The target is the HTH luxR-type domain-containing protein from Erysipelotrichales.

Target sequence, possibly a single domain of the protein: MLRMIHCGKTVKQENQEHRRVDLCVEKLSGREWDIIGAIAYGMSNREIAEKMIFTEGTIRNYLSIILEKLQLRDRTQLAIWYLQSGAKLQPTY

Starting nanobody, numbered sequentially rather than by an antibody scheme: EVQLVESGGGLVQAGDSLRLSCTASGRLSSYYVMAWFRQAPGKEREFVSVIASSNGNTDYADSVRGRFSISADSAKNTVYLQMNSLKPEDTAVYYCAVFEFKFRGGRLEGPPESHWGQGTQVTVSS

Predicted starting complex, target first:
Amino acid sequence: MLRMIHCGKTVKQENQEHRRVDLCVEKLSGREWDIIGAIAYGMSNREIAEKMIFTEGTIRNYLSIILEKLQLRDRTQLAIWYLQSGAKLQPTY
Amino acid sequence: EVQLVESGGGLVQAGDSLRLSCTASGRLSSYYVMAWFRQAPGKEREFVSVIASSNGNTDYADSVRGRFSISADSAKNTVYLQMNSLKPEDTAVYYCAVFEFKFRGGRLEGPPESHWGQGTQVTVSS
Repeated sequence: MLRMIHCGKTVKQENQEHRRVDLCVEKLSGREWDIIGAIAYGMSNREIAEKMIFTEGTIRNYLSIILEKLQLRDRTQLAIWYLQSGAKLQPTY
Repeated sequence: EVQLVESGGGLVQAGDSLRLSCTASGRLSSYYVMAWFRQAPGKEREFVSVIASSNGNTDYADSVRGRFSISADSAKNTVYLQMNSLKPEDTAVYYCAVFEFKFRGGRLEGPPESHWGQGTQVTVSS
């Protein structure tokens, strides 16, 4: 059975919790997964930018996009989501 | 095999403090974070606090921010959770977890490997 909600649509009906967050995971790129993992590891935007040879501004923009895709409030929730459940959804390629 | 042993749980009154400790044994990679989670009866396991091994950065769930403090003794592979101003809603089994990250060429290689302790009971009576 396919998912009933397509990622990218802003259907915020009621106070729905995001415990099952596979709704938007398939839209995450490999680069986005790398950034999520680095955030979960505790790296700052500066550290991530240095490692990936980007600017801090670029990392902040990626973070904003990732948070919107996953419907998460902030960096902390992203890290927690990844550590608790999201890492299991990461492609292994 | 990484093994985690928590200690320091117990029965206390509202307003009291407790300090939990968690010691990791076995081989840990250079790249890991240690965290506390908790599970109250009838609820899902929830995040409490995390500390990164690389830079000592900490973070907390909103429900405990300002009351709980995480710290680490990296020489002993031990993390502590100082819990102040305890409330009955802090009653839960507290679990220590370690997440090991693998990097190759500065890039994260796949999901982190997780290791969990058996948990220690914290009960806060009113």

Every structure and outcome here is a computed prediction, with no affinity measurement behind it.

The first step mutated the binder's CDR3 loop, E to K at position 113 and S to V at position 114. The predicted effect was positive, and the variant became the running best. Position 113 had no lasting contact with either side chain, but V114 reached the target's Q90, which serine had not. The pose also shifted: the binder's framework residue F37 gained target L83 and A87, its F47 gained L83, and its P111 and P112 left A87. Better burial of the framework aromatics may explain the gain.

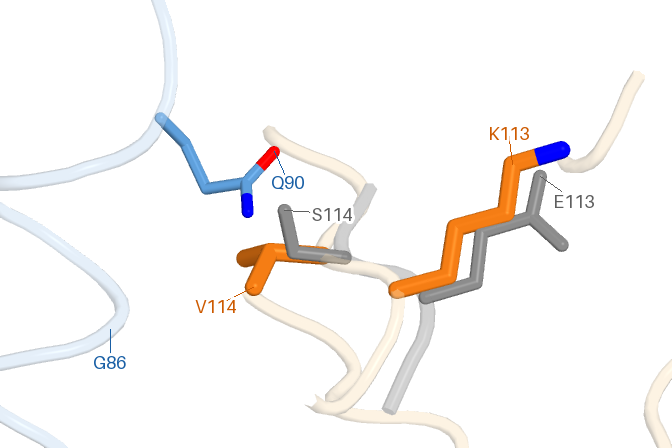
S to V at 114 and E to K at 113 near target G86 and Q90, with the old binder laid onto the new pose, old side chains in gray, new ones in orange and target residues in blue. Each close-up shows one of several predicted models, with close polar atoms joined by dashes; the description keeps to bonds found in a majority of the models.

Step two changed N to T at position 55, in CDR2, and V back to S at position 114, with a negative predicted effect. The binder's N55 had hydrogen-bonded to the backbone of target G42, which threonine only grazed. S114 lost target Q90, and the pose shifted again, undoing the new framework contacts. Either mutation could have been responsible.

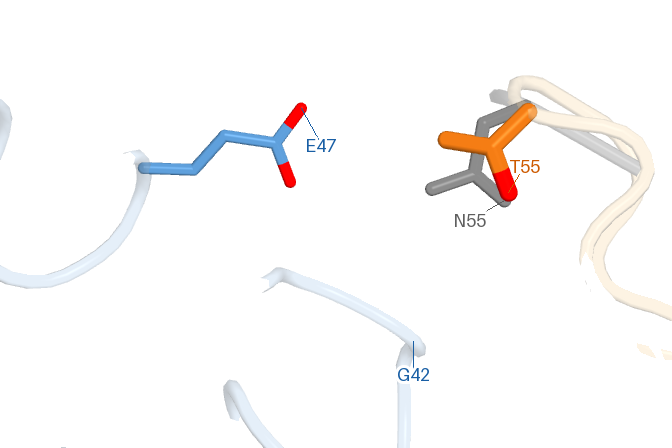
N to T at 55, with target G42 and E47.

Next came S to D at position 30, in CDR1, and L to I at position 108, in CDR3. The predicted effect was negative. Position 30 only brushed target Y41 either way. The binder's L108 had made a backbone hydrogen bond to target D34, whereas I108 lay against target G37, and the binder's F103 lost target A38. Isoleucine branches close to the backbone and may have reshaped the loop.

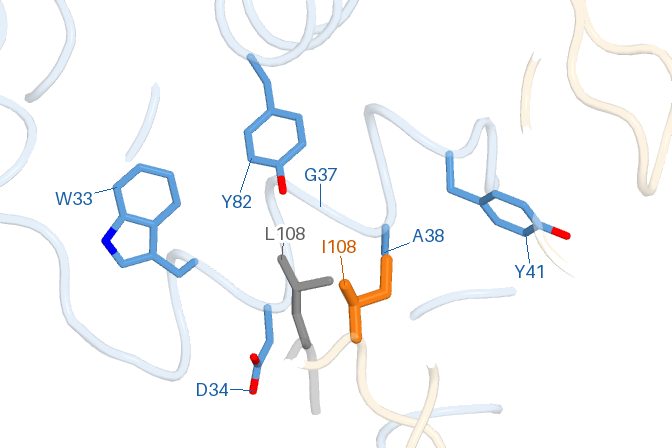
L to I at 108, with target W33, D34, G37, A38, Y41 and Y82.

Step four, Y to L at position 31 and Y to M at position 32, had a strongly negative predicted effect. The binder's L31 still rested on target Y41 but lacked the hydroxyl that had bonded to target K51. Position 32 stayed at the edge of Y41. Elsewhere, the binder's F47 lost target L83 and its F103 lost target A38, so the disturbance seemed to spread beyond CDR1.

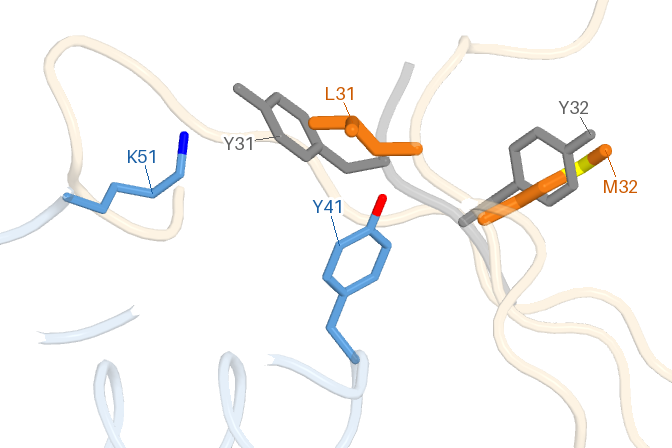
Y to L at 31 and Y to M at 32, with target Y41 and K51.

For S to A at position 54 together with F to V at position 103, the predicted effect was also strongly negative. The binder's S54 had touched target Y41, and its F103 had covered target G37 and A38. The variant could not be placed reliably, leaving no new contacts to read. Glycine and alanine leave room on a helix surface for a broad ring, which valine probably could not replace.

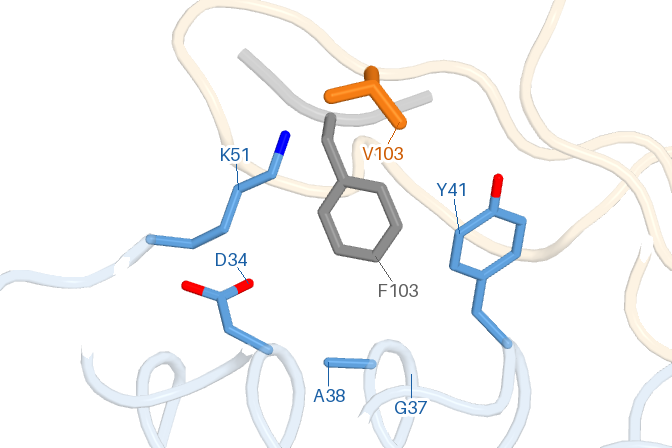
F to V at 103, with target D34, G37, A38, Y41 and K51.

Step six paired F to L at position 99 with R to Y at position 107, and the predicted effect was sharply negative. The binder's F99 had sat against target L83, while its R107 lay on target D34, close to the like-charged R31. Again no dependable pose emerged. Losing a ring from a hydrophobic contact or a positive charge beside an aspartate could each have hurt.

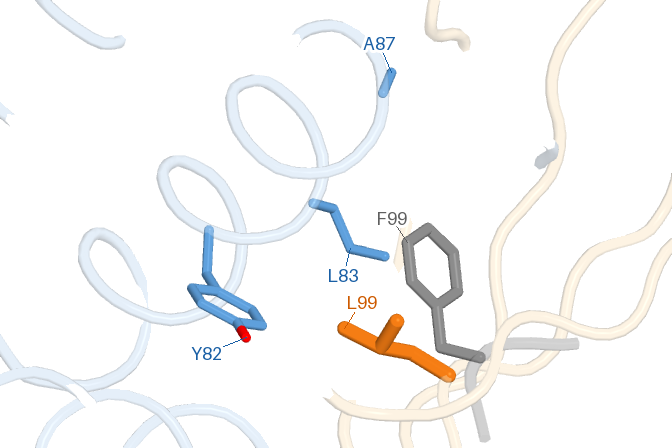
F to L at 99, with target Y82, L83 and A87.

Step seven changed S to R at position 54 and D to K at position 59, both in CDR2. The predicted effect was strongly positive, making this the running best. The binder's R54 kept the contact with target Y41. K59 gave up the aspartate's hydrogen bond to target T76 but lay along both T76 and A79. Long side chains offer more surface, and the added positive charge may have helped, though neither mutation was tested alone.

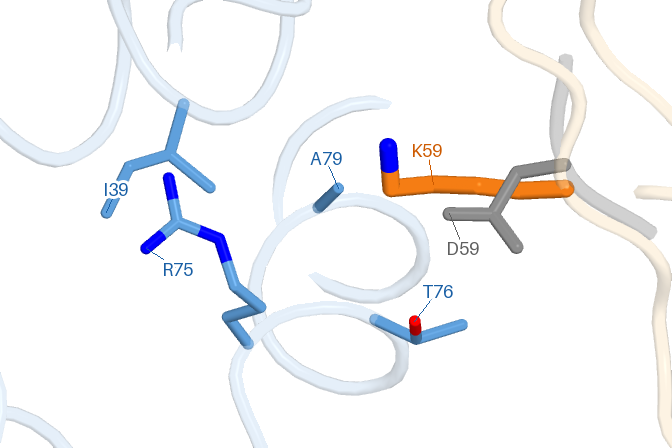
D to K at 59, with target I39, R75, T76 and A79.

From that design, R to T at position 54 and F to Y at position 103 gave a strongly negative predicted effect. The binder's T54 still met target Y41. Its F103 had spanned target A38, Y41 and K51, whereas Y103 kept K51 and traded the others for M43. The hydroxyl may have displaced the ring, but the loss of arginine could matter as well.

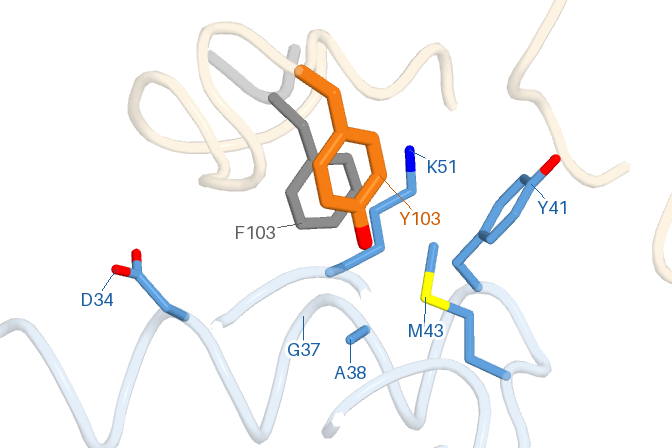
F to Y at 103, with target D34, G37, A38, Y41, M43 and K51.

The ninth step took K to N at position 59 and F to I at position 101. Its predicted effect was heavily negative. The binder's N59 reached target T76 but not A79. Its F101 had nestled among target G37, A40, Y41 and Y82, and isoleucine held only Y41, while the binder's F103 lost that tyrosine. Both replacements were smaller and probably left gaps.

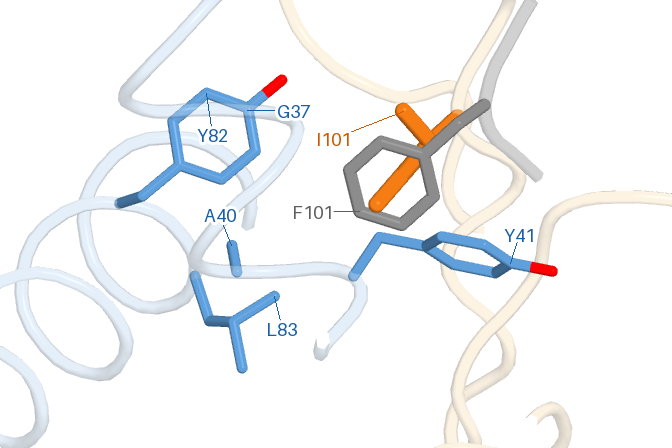
F to I at 101, with target G37, A40, Y41, Y82 and L83.

With Y to I at position 31 and G to Q at position 106, the predicted effect was neutral, and the running best stayed. The binder's I31 kept target Y41, suggesting that a ring was not essential here. Q106 settled on target M52, which glycine had only skimmed. The binder's G105 gained a backbone hydrogen bond to target K51 while its F103 lost Y41, so gains and losses may have cancelled.

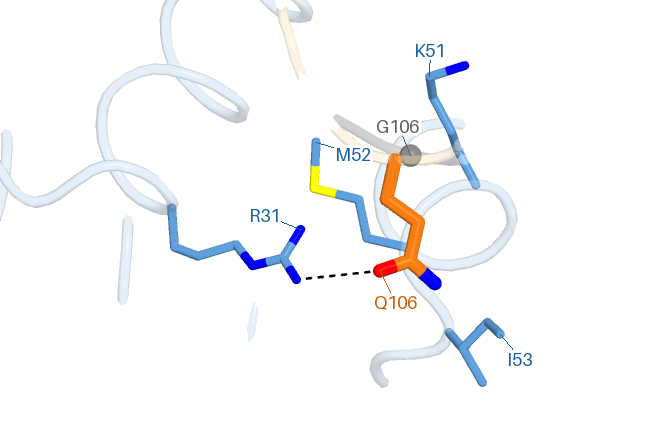
G to Q at 106, with target R31, K51, M52 and I53.

Step eleven combined F to E at position 99 with F to L at position 103, to strongly negative predicted effect. The binder's rings had covered target L83 and the patch of A38, Y41 and K51, respectively, and without them no trustworthy pose was found. A charged glutamate is generally a poor partner for leucine, and the smaller side chain at 103 may have added to the cost.

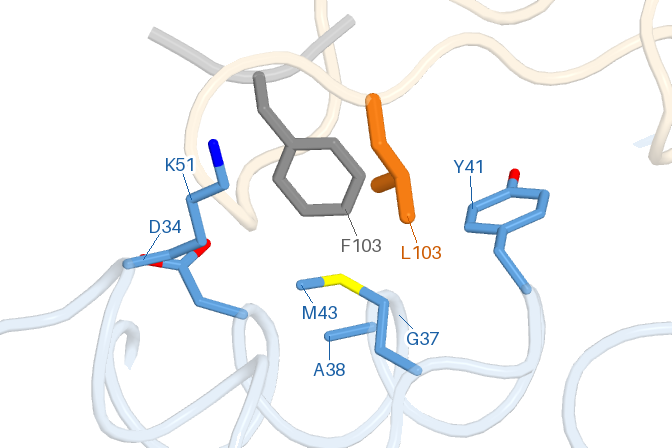
F to L at 103, with target D34, G37, A38, Y41, M43 and K51.

Y to R at position 31 was then tried with F to L at position 103. The predicted effect was again strongly negative. Both original binder residues had touched target Y41, and the variant's placement was too uncertain to interpret. The leucine shared with the previous step was a suspect, although an arginine near target K51 could also have been repelled.

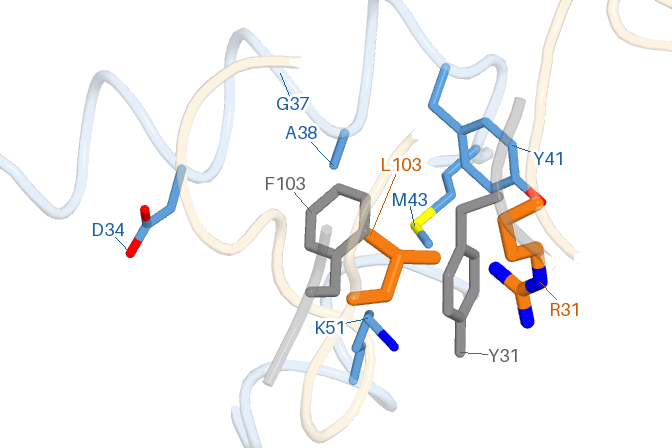
F to L at 103 and Y to R at 31, laid onto the earlier design's pose, with target D34, G37, A38, Y41, M43 and K51.

Step thirteen made F to E at position 99 and F to L at position 101, and the predicted effect was steeply negative. These binder rings had together covered target G37, A40, Y41, Y82 and L83. No convincing complex formed in the prediction, plausibly because so much hydrophobic packing was disturbed at once.

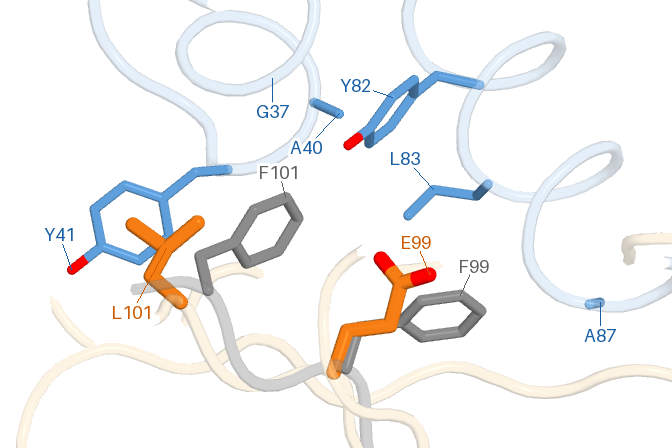
F to L at 101 and F to E at 99, laid onto the earlier design's pose, with target G37, A40, Y41, Y82, L83 and A87.

Changing Y to R at position 32 and F to Y at position 101 had a strongly negative predicted effect. Position 32 remained marginal to target Y41, and the binder's Y101 kept target G37, Y41 and Y82, losing only A40. Such small contact changes did not explain the size of the drop. A hydroxyl may fit poorly at 101, or the binder's Y32 may support its own loops.

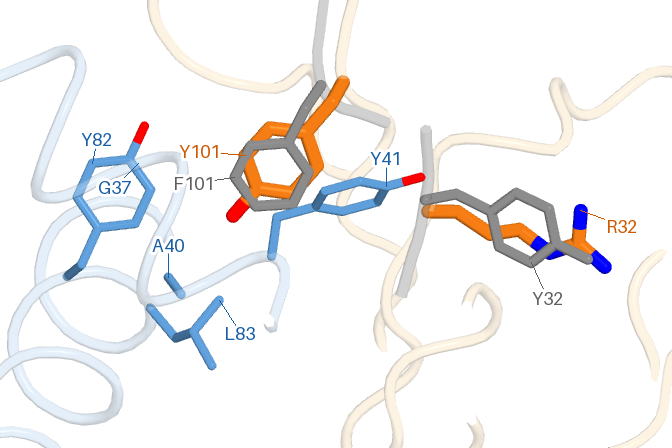
F to Y at 101 and Y to R at 32, with target G37, A40, Y41, Y82 and L83.

In step fifteen, N to S at position 55 and P to G at position 111 were neutral in predicted effect and were not kept. The binder's S55 lost the hydrogen bond to target G42, and position 111 stayed on the fringe of target Y82. The binder's R107 gained target D34 as its F103 lost Y41. The G42 bond thus looked dispensable, which cast doubt on it as the cause of the loss in step two.

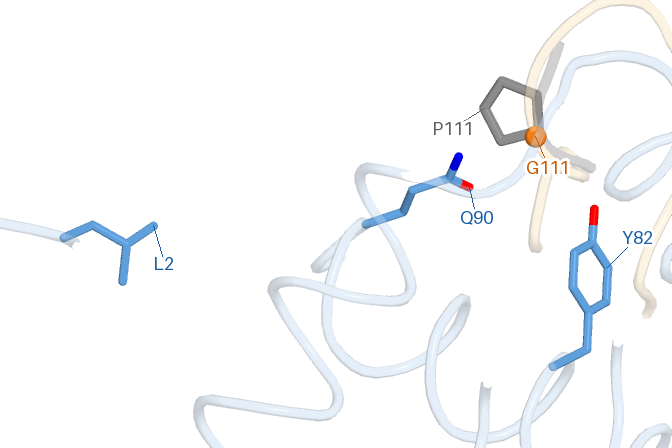
P to G at 111, with target L2, Y82 and Q90.

G to D at position 106, again with P to G at position 111, also had a neutral predicted effect. Unlike glycine, the binder's D106 formed a salt bridge and a backbone hydrogen bond with target R31 and leaned on target M52. Its G105 bonded to target K51 and its R107 met D34, but its F103 lost Y41. The new polar contacts may only have repaid that loss and the cost of shedding water, and the running best stood.

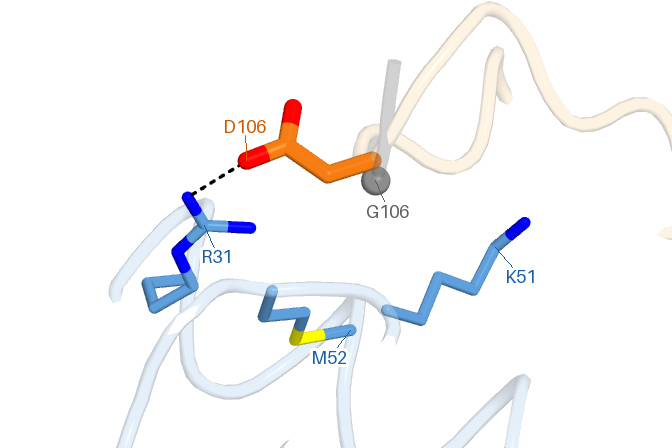
G to D at 106, with target R31, K51 and M52.

Step seventeen introduced A to Q at position 52, in CDR2, and G to Q at position 110, in CDR3. The predicted effect was positive, and both were carried forward. Alanine had hardly reached target Y41, but the binder's Q52 lay against Y41 and G42 and hydrogen-bonded to the backbone of I39 and A40. Its Q110, where glycine had made no stable contact, rested on target W33 and Y82, bonding to the backbone of W33 and to Y82. Both glutamines appeared to fill unused space while finding partners for their amides.

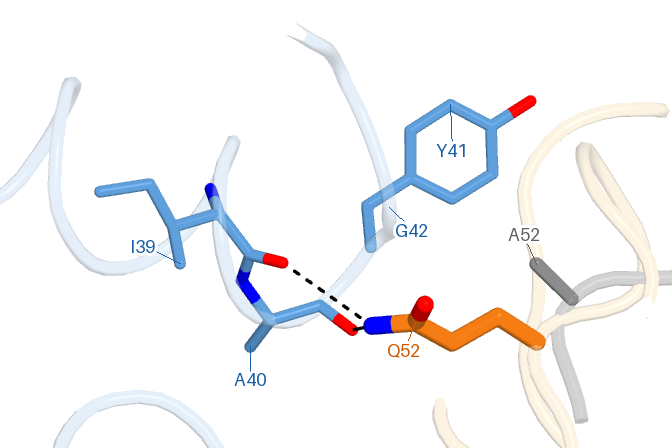
A to Q at 52, with target I39, A40, Y41 and G42.

On the new running best, Q to V at position 52 and R to D at position 54 produced a negative predicted effect. The binder's V52 kept target Y41 but had no amide for the backbone bonds. Its R54 had by now been touching target Y41 and M43 and forming a salt bridge with E47, whereas D54 only skirted Y41 and would be expected to repel that glutamate. The binder's N55 and K59 also lost their hydrogen bonds, suggesting a looser CDR2.

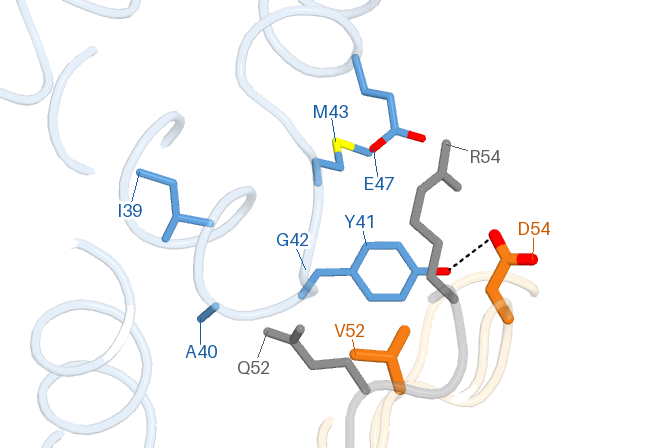
Q to V at 52 and R to D at 54, with target I39, A40, Y41, G42, M43 and E47.

Step nineteen changed F to H at position 101 and F to L at position 103. The predicted effect was strongly negative. The binder's H101 hydrogen-bonded to target Y41 and Y82 but no longer covered G37 or A40. L103 kept just a trace of contact with target K51, losing Y41 and M43, and the binder's Y31 and R54 also came off Y41. Polar bonds apparently could not make up for the lost packing.

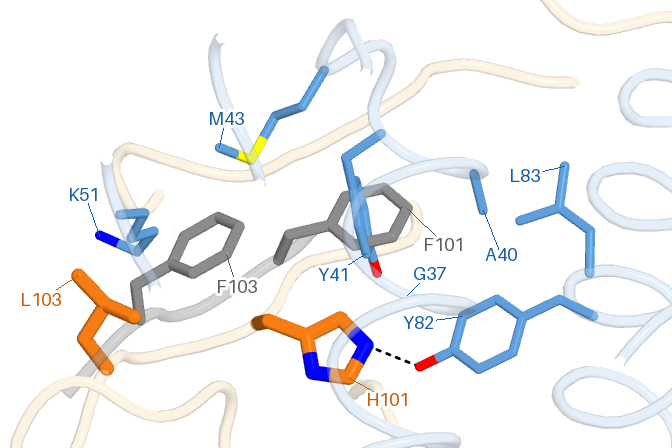
F to H at 101 and F to L at 103, with target G37, A40, Y41, M43, K51, Y82 and L83.

The best design overall was the one from step seventeen, carrying Q52, R54, K59, Q110, K113 and V114. The combined predicted effect relative to the start was strongly positive, and the interface was modelled with confidence.

Final sequence: EVQLVESGGGLVQAGDSLRLSCTASGRLSSYYVMAWFRQAPGKEREFVSVIQSRNGNTKYADSVRGRFSISADSAKNTVYLQMNSLKPEDTAVYYCAVFEFKFRGGRLEQPPKVHWGQGTQVTVSS

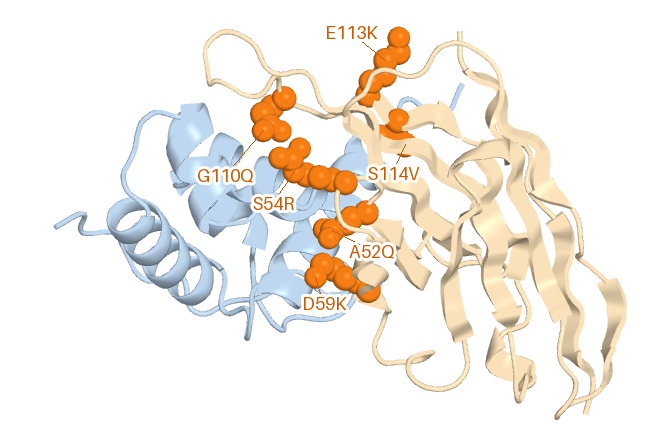
The whole final complex, with the target in pale blue, the binder in pale orange and side chains that differ from the start as orange spheres.

Against this target, the predictions favored a hydrophobic core built around its Y41, Y82 and L83. Phenylalanines at binder positions 99, 101 and 103 served that core, helped by framework F37 and F47 on L83. Every variant that replaced one of those three CDR3 rings, even with tyrosine, fared far worse, though each also carried a second mutation.

Around the core, the predictions favored long polar side chains able to both pack and bond: glutamine at binder position 52 for the backbone of target I39 and A40, arginine at 54 for M43 and E47, lysine at 59 for T76 and A79, and glutamine at 110 for W33 and Y82. Binder positions 106 and 111 looked tolerant, and a new salt bridge from 106 came with no net gain. The changes to avoid, on these predictions, were smaller or more polar replacements for the core phenylalanines, short or acidic side chains at 54 and 59, and, less certainly, the loss of the binder's Y32 or L108.